# Mutations in a minibinder against a Lysobacter PilZ domain-containing protein

The target was a PilZ domain-containing protein from Lysobacter.

Target sequence: MTTEGNETGGRRAPRQAVDVLVPVVNAMTQRAMGLTRDISRGGMKMQVVEPLVDQALYQVRMELPMGEGRLPVEAGAQVVRQQREPDGAVLVGLRFVHLETAHRERLGDWLLASGVDAGTS

Starting binder sequence: MKVEVLEIKNDYIIFKIDDHYFLFLAKFFDNGDVQLEVYLLEKPNPENIEGAKRVGVFAPVPVKNPEELKEAYKKRIKQFPKFSKEILKQ

Predicted starting complex, target first:
Amino acid sequence: MTTEGNETGGRRAPRQAVDVLVPVVNAMTQRAMGLTRDISRGGMKMQVVEPLVDQALYQVRMELPMGEGRLPVEAGAQVVRQQREPDGAVLVGLRFVHLETAHRERLGDWLLASGVDAGTS
Amino acid sequence: MKVEVLEIKNDYIIFKIDDHYFLFLAKFFDNGDVQLEVYLLEKPNPENIEGAKRVGVFAPVPVKNPEELKEAYKKRIKQFPKFSKEILKQ
Repeated sequence: MTTEGNETGGRRAPRQAVDVLVPVVNAMTQRAMGLTRDISRGGMKMQVVEPLVDQALYQVRMELPMGEGRLPVEAGAQVVRQQREPDGAVLVGLRFVHLETAHRERLGDWLLASGVDAGTS
Repeated sequence: MKVEVLEIKNDYIIFKIDDHYFLFLAKFFDNGDVQLEVYLLEKPNPENIEGAKRVGVFAPVPVKNPEELKEAYKKRIKQFPKFSKEILKQ
């Protein structure tokens, strides 16, 4: 998208999310939840196999591909948006409410390797 | 962070984290799943739930018998203090 009208000078927002399809599992039930559409430091958007409960706290687990291996990341996540698309897909936005330190570091490393600005913004 | 369980009943638990009172309220689904709703209480009694803010809900999990229900409560009591700071920011 071109910014013809104005740029905000030194207040440019960094790229915050990686567009990626990663399977997500409910860590409490071991059931598949869906596939991500994007992942950021603070949350993710996911296409789910069935609607989630609005505002609900899920314990989620995923394996982020990195190099030759995978980084296991588990998080407490809250449903903050849920929309049915015209094609019938259900898209859910989740915010992370807790990650253990090691998992937060893995997520950060993965985002950095995927080209997302790892700054504090 | 100091967690103190104040009351346990069949369908709710009241507990305190630092200076805040919370109530878990169990909701049972037709398929046998149980969901815990979380309320922020001003006082530690269940009659205050009518005016209380629901600050979250846990995702439903299957519960086939009373022992599994007890385990679900135990897991959520361990989990929620970790979430509570972020939840209370909302």

All structures and binding outcomes here are computed predictions, with no experimental measurement behind them.

## Strands 2 and 4 and a binder loop

Round 1 introduced E37D into the starting binder, the initial baseline, and was predicted to be neutral. Neither glutamate nor the shorter aspartate made lasting contact with the target from this strand 4 position. A salt bridge appeared between binder D33 and target R31 without improving the outcome, and the mutation was not kept.

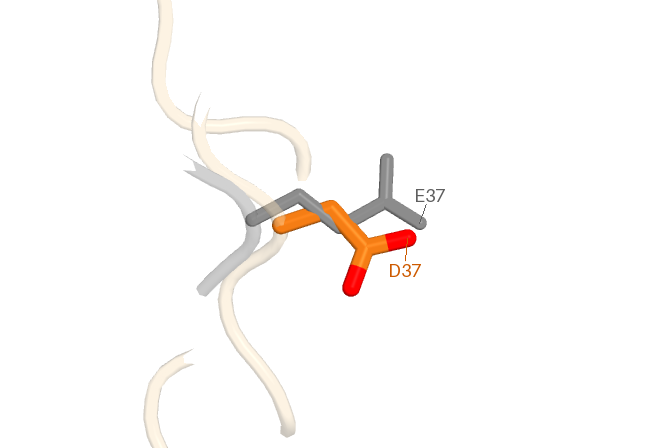
E37D, with the old side chain gray and the new one orange; target residues, blue in these close-ups, are too distant to be drawn here. Here and below, any dashes link polar atoms that lie close in one sampled model; only those that persist from model to model count as bonds in the text.

Round 2 combined I13V and N45D for a predicted gain. Binder position 13 in strand 2 and position 45 in a loop did not engage the target before or after. The contacts therefore did not explain the gain, and neither mutation could be credited alone. Both entered the baseline.

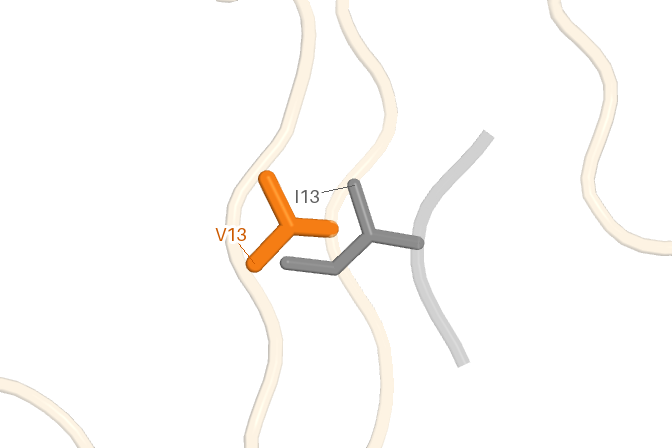
I13V, with no target residue near enough to be shown.

## Strand 5, helix 2 and strand 3

In round 3, V57A caused a large predicted loss, and the complex could no longer be modelled with confidence. Binder V57 in strand 5 had rested against target A56 and shared backbone hydrogen bonding with target L57. Alanine has the same backbone groups, but offers less nonpolar surface and favors a strand less than β-branched valine does. Valine probably helped hold this segment in shape for pairing with the target, and it was retained.

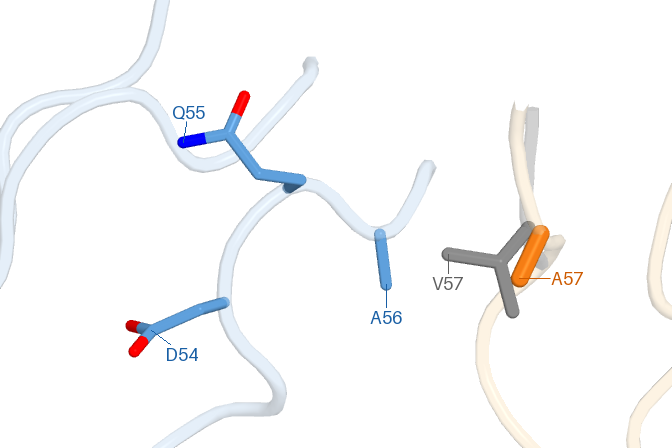
V57A beside target D54, Q55 and A56.

With A59P and I87L in round 4, the modelled interaction got stronger. Proline, in the loop after strand 5, kept the contact with target Y58 but, lacking an amide hydrogen, gave up alanine's backbone hydrogen bond to target L57. In helix 2, leucine lay against target L57 as isoleucine had.

Binder R54 gained backbone and side-chain hydrogen bonding to target Q55, and binder V55 gained a backbone hydrogen bond to target Q78. Meanwhile, binder P60, V61 and R76 lost their packing with target V53, T29 and M28, respectively. This suggested that strand 5 had settled differently against the target, although the round could not separate the two mutations. Both were carried forward.

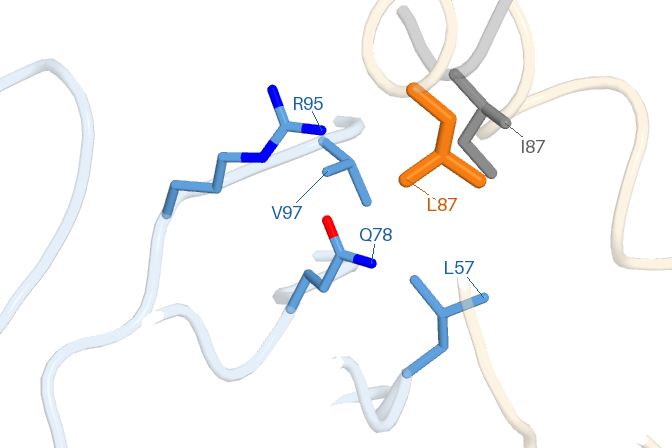
I87L among target L57, Q78, R95 and V97.

Round 5 paired R54Q with F58Q and was predicted to be strongly deleterious, leaving no reliable placement of the binder. In the baseline, binder R54 hydrogen-bonded to target Q55, while binder F58 lay against target L57. Glutamine lacks both arginine's charged reach and phenylalanine's broad nonpolar face, so either change to strand 5 could have been responsible. The pair was discarded.

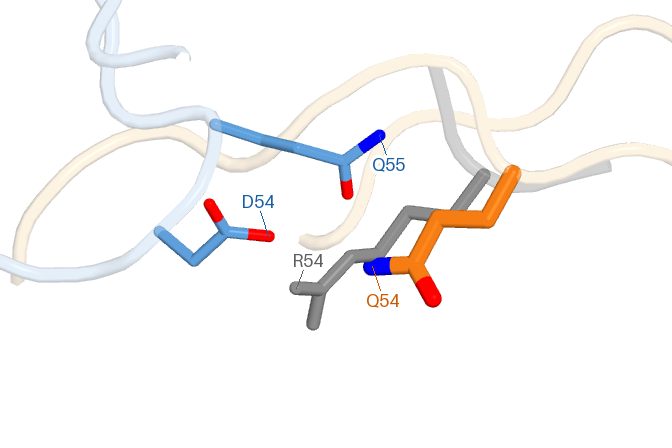
R54Q near target D54 and Q55, with the variant superimposed on the earlier design's pose.

L87K, in round 6, also produced a large predicted loss. Binder L87 had made a hydrophobic contact with target L57, whereas the lysine variant yielded no dependable complex. Placing a charged group against this nonpolar surface was probably costly, and leucine stayed in the baseline.

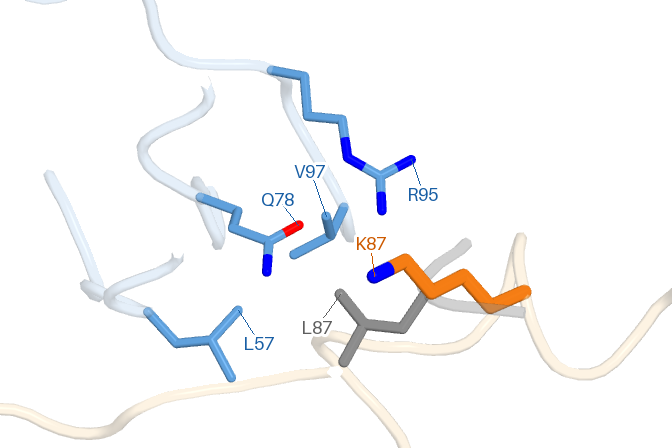
L87K, overlaid on the earlier design's pose, with target L57, Q78, R95 and V97.

Round 7 tested F28H, which was predicted to be beneficial. Binder position 28, in strand 3, had no persistent contact with the target as either phenylalanine or the smaller, more polar histidine. The interface contacts offered no explanation for the result. H28 joined the baseline.

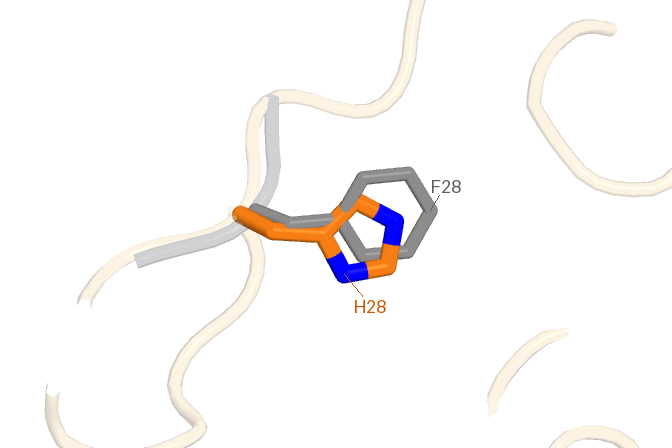
F28H, with no target residue within drawing range.

## Helix 2 and the loop after strand 5

In round 8, K82N and E86I together made the modelled interaction much weaker, and the binder's position became uncertain. In helix 2, binder K82 had hydrogen-bonded to target Q59 and lain against target H98, while binder E86 had contacted target V97. The mutations shortened one side chain, made the other nonpolar and removed both charges. Asparagine and isoleucine also favor a helix less than the residues they replaced. Their separate effects were unresolved, and neither was kept.

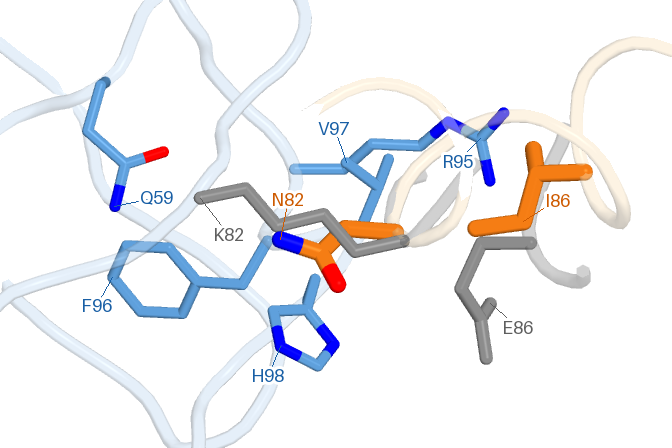
K82N and E86I with target Q59, R95, F96, V97 and H98.

Round 9 changed the same lysine alone, as K82L, and gave a predicted loss. Leucine preserved the contact with target H98 but could not hydrogen-bond to target Q59. This polar part of the target appeared to suit lysine, whose long chain can lie along a ring while its charged tip reaches polar partners or water. The baseline kept K82.

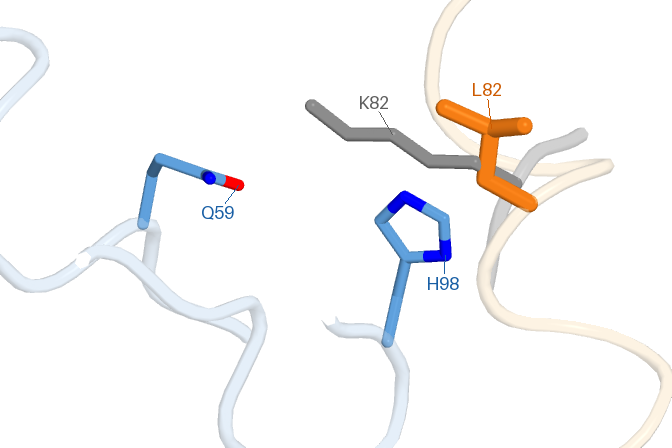
K82L next to target Q59 and H98.

R76L was predicted to be strongly deleterious in round 10. Binder R76, in helix 2, had only grazed target M28, and leucine made no sustained target contact. The changes spread further: binder K75 lost target M28, and binder F80 and F83 both lost target L57. A new contact between binder V57 and target A56 did not compensate. The arginine may have helped position helix 2, a role its slight direct contact would not reveal. The mutation was rejected.

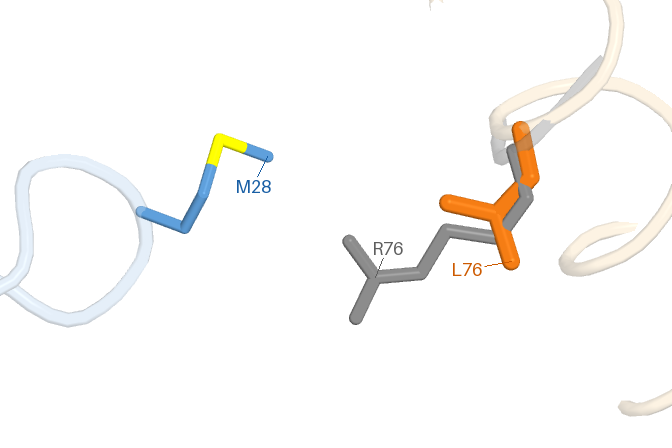
R76L in the vicinity of target M28.

For P59V with K75L, in round 11, the prediction was essentially unchanged. Valine maintained the binder loop's contact with target Y58. Leucine in helix 2 lost the contact lysine had made with target M28, and binder V57 picked up target V53. Both positions may have been tolerant, or opposing effects may have cancelled. The baseline remained as it was.

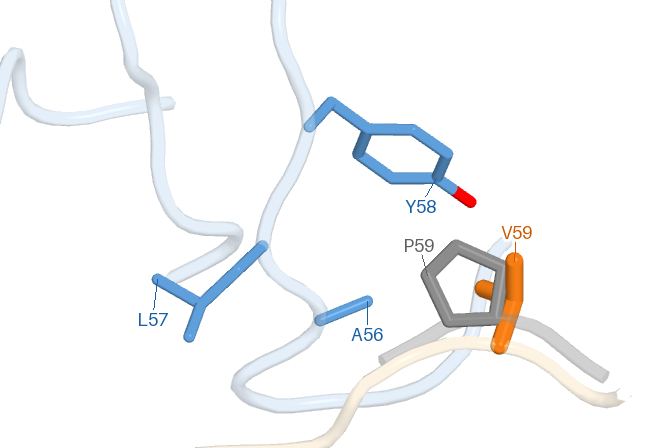
P59V alongside target A56, L57 and Y58.

Round 12 tried R76F and brought a large predicted loss, with no trustworthy model of the complex. The arginine's marginal contact with target M28 again seemed too slight to explain the result. Since both an aliphatic and an aromatic replacement had fared poorly, the charge or hydrogen-bonding capacity of binder R76 probably mattered, perhaps within the binder itself. It was retained.

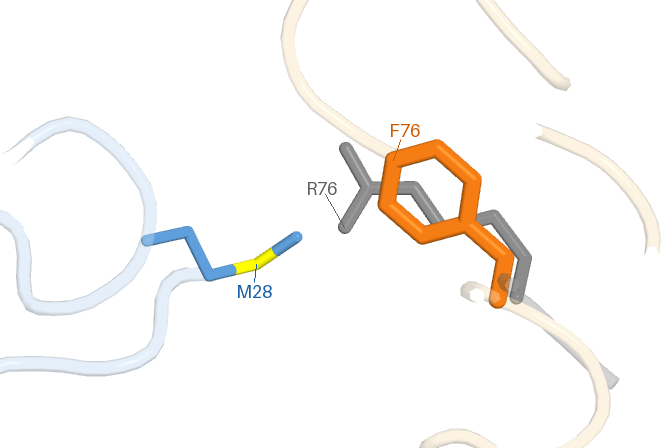
R76F close to target M28.

## Binder residues facing target Q55 and L57

The modelled interaction got weaker with F58Y in round 13. Tyrosine still met target L57 from strand 5, and binder V57 gained contact with target V53, but binder K82 lost its hydrogen bond to target Q59. The added hydroxyl may have been poorly accommodated beside a nonpolar residue, or may have shifted the binder slightly. Phenylalanine stayed.

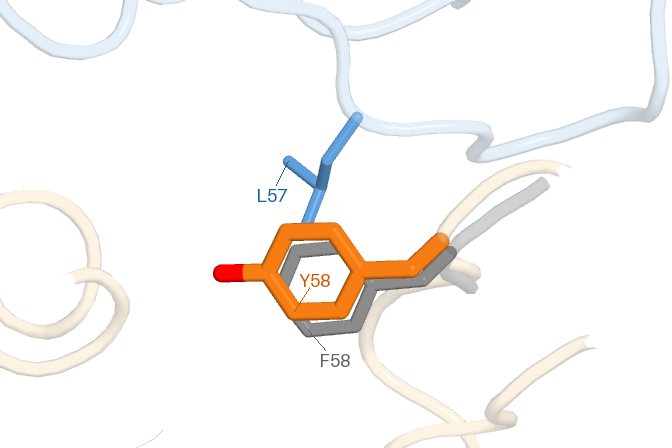
F58Y beside target L57.

Round 14 introduced R54L and resulted in a predicted loss. Binder R54 had hydrogen-bonded to target Q55 through both backbone and side chain, whereas leucine only brushed that residue. New contacts from binder V57 and P59 to target A56 did not make up the difference. This end of strand 5 apparently benefited from a long hydrogen-bond donor, and R54 was kept.

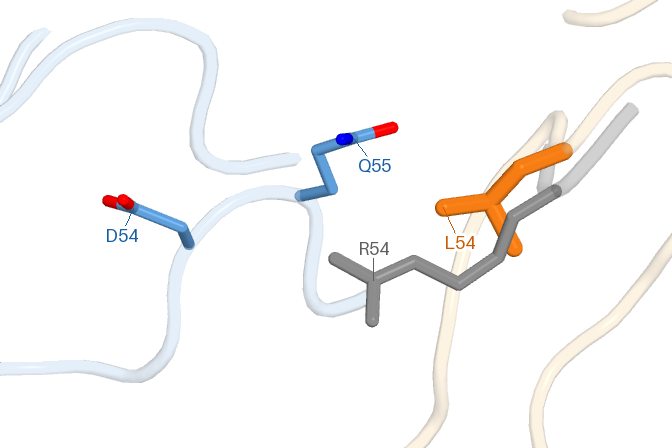
R54L facing target D54 and Q55.

In round 15, L87I restored the starting residue and was predicted to be beneficial. Both isomers contacted target L57, so isoleucine's branching may simply have fitted that surface better. Binder K82 lost its hydrogen bond to target Q59, indicating that this bond was dispensable and might not fully explain the losses in rounds 9 and 13. The result also pointed to A59P as the likelier source of the round 4 gain, although the sequence background had since changed. I87 entered the baseline.

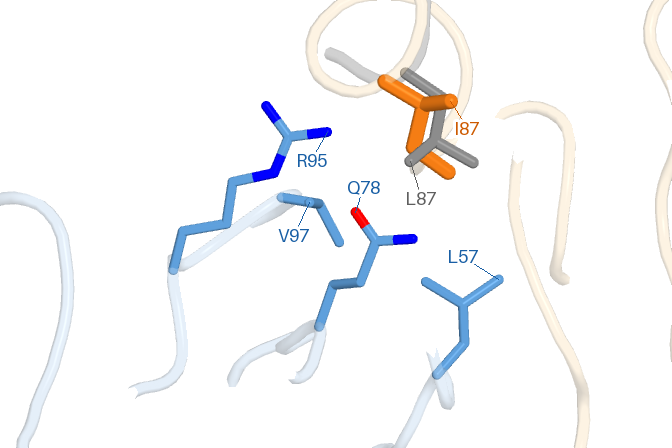
L87I surrounded by target L57, Q78, R95 and V97.

Round 16 combined R76L with F80A, and the modelled interaction became much weaker, with no convincing binding arrangement. Binder R76 had lightly touched target M28, and binder F80 had rested on target L57. Alanine removed that aromatic surface from helix 2, but R76L had already caused a large predicted loss alone, so the cost of F80A could not be judged. Neither was adopted.

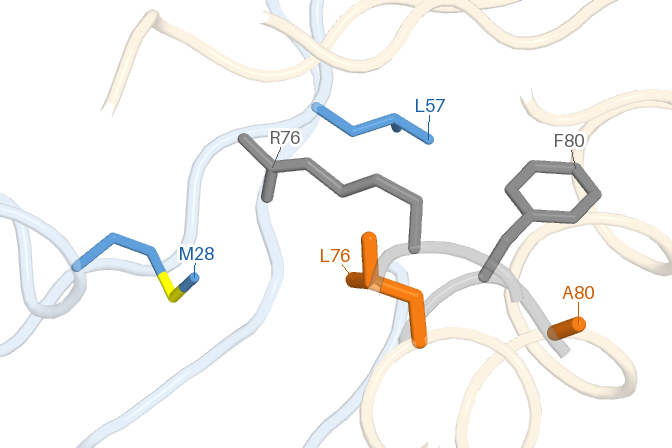
R76L and F80A with target M28 and L57.

## Strands 2 and 4 and the helix near target M28

Q35E was predicted to be neutral in round 17. Glutamine and glutamate both made only glancing contact with target V53 from binder strand 4. The added negative charge seemed to matter little at so peripheral a position, and the mutation was not carried forward.

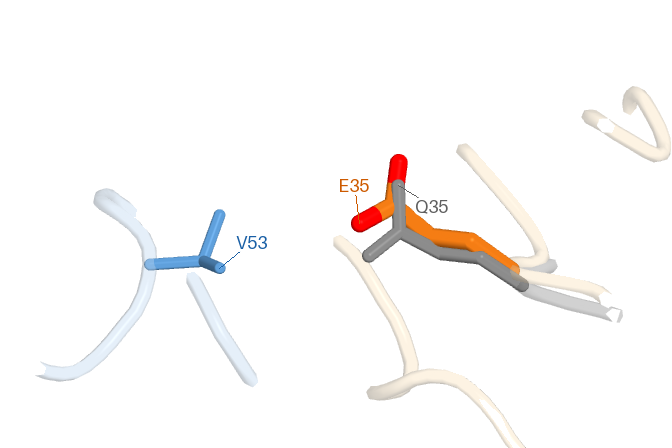
Q35E near target V53.

Round 18 tested I14V and gave neither a predicted gain nor a loss. Neither side chain engaged the target from binder strand 2. Binder I87 acquired a contact with target V97, but this brought no evident advantage, and I14 remained.

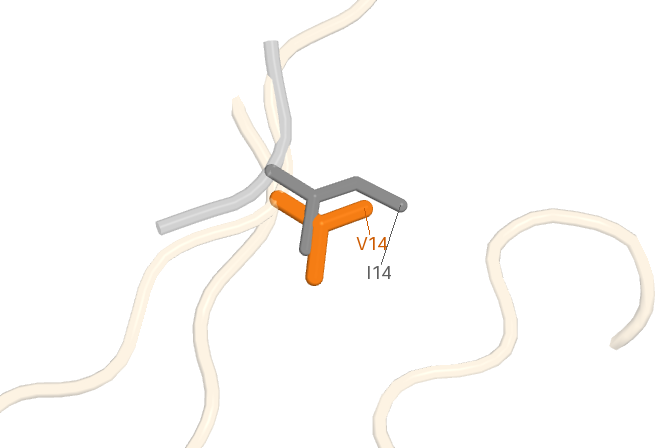
I14V, with no target residue close enough to appear.

In round 19, A72L and Q79L together gave a predicted gain. Both lay in binder helix 2, where position 72 stayed out of regular contact with the target. Binder Q79 had only skimmed target M28 and Q59, whereas L79 packed against target M28, which binder F58 now also reached. Leucine plausibly suited the nonpolar methionine better than glutamine had, though a contribution from A72L could not be excluded. Both were kept.

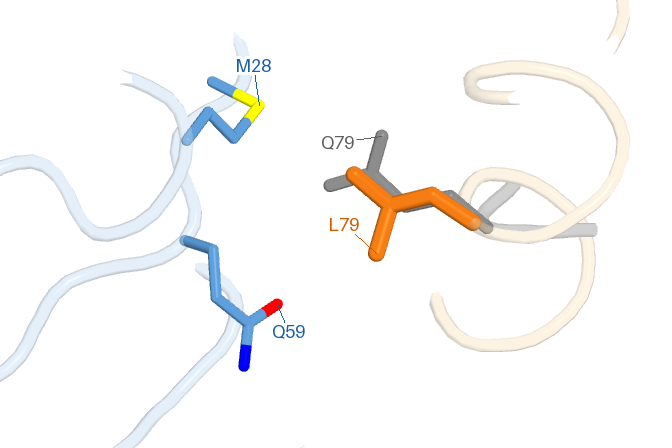
Q79L with target M28 and Q59.

## The resulting interface

The round 19 design was the best overall, with a confidently modelled interface and a large predicted gain over the start. It carried I13V, F28H, N45D, A59P, A72L and Q79L, while position 87 had returned to isoleucine.

Final binder sequence: MKVEVLEIKNDYVIFKIDDHYFLFLAKHFDNGDVQLEVYLLEKPDPENIEGAKRVGVFPPVPVKNPEELKELYKKRIKLFPKFSKEILKQ

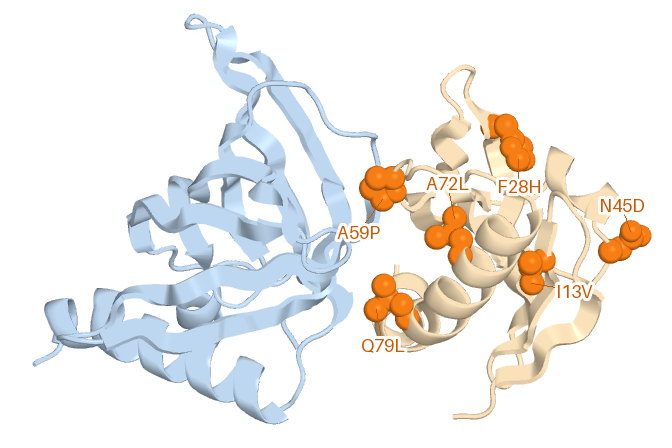
The whole final complex, with the target pale blue, the binder pale orange and side chains that differ from the start shown as orange spheres.

The predictions favored a binder that paired a strand with the target while covering the adjacent nonpolar surface with a helix. In strand 5, binder R54 hydrogen-bonded to target Q55 and the backbone of target D54, binder V55 bonded to target Q78, and binder V57 paired with the backbone of target Q55 and L57. The preferred side chains were a long polar donor at binder position 54, β-branched valine at 57 and phenylalanine at 58, followed by proline against target Y58.

Target L57 was the hydrophobic center, covered by binder F58, F80, F83 and I87, with isoleucine preferred to leucine at 87. Binder F83 also reached target G76, V97 and H98, though it was never mutated. Binder F58 and L79 covered target M28, while binder K82, E86 and Q90 met target H98, V97 and R95, respectively.

The predictions argued against a positive charge at binder position 87, alanine at 57, a hydroxyl on the ring at 58 and leucine at 54 or 82. They also strongly disfavored nonpolar replacements for binder R76, despite its slight contact with the target.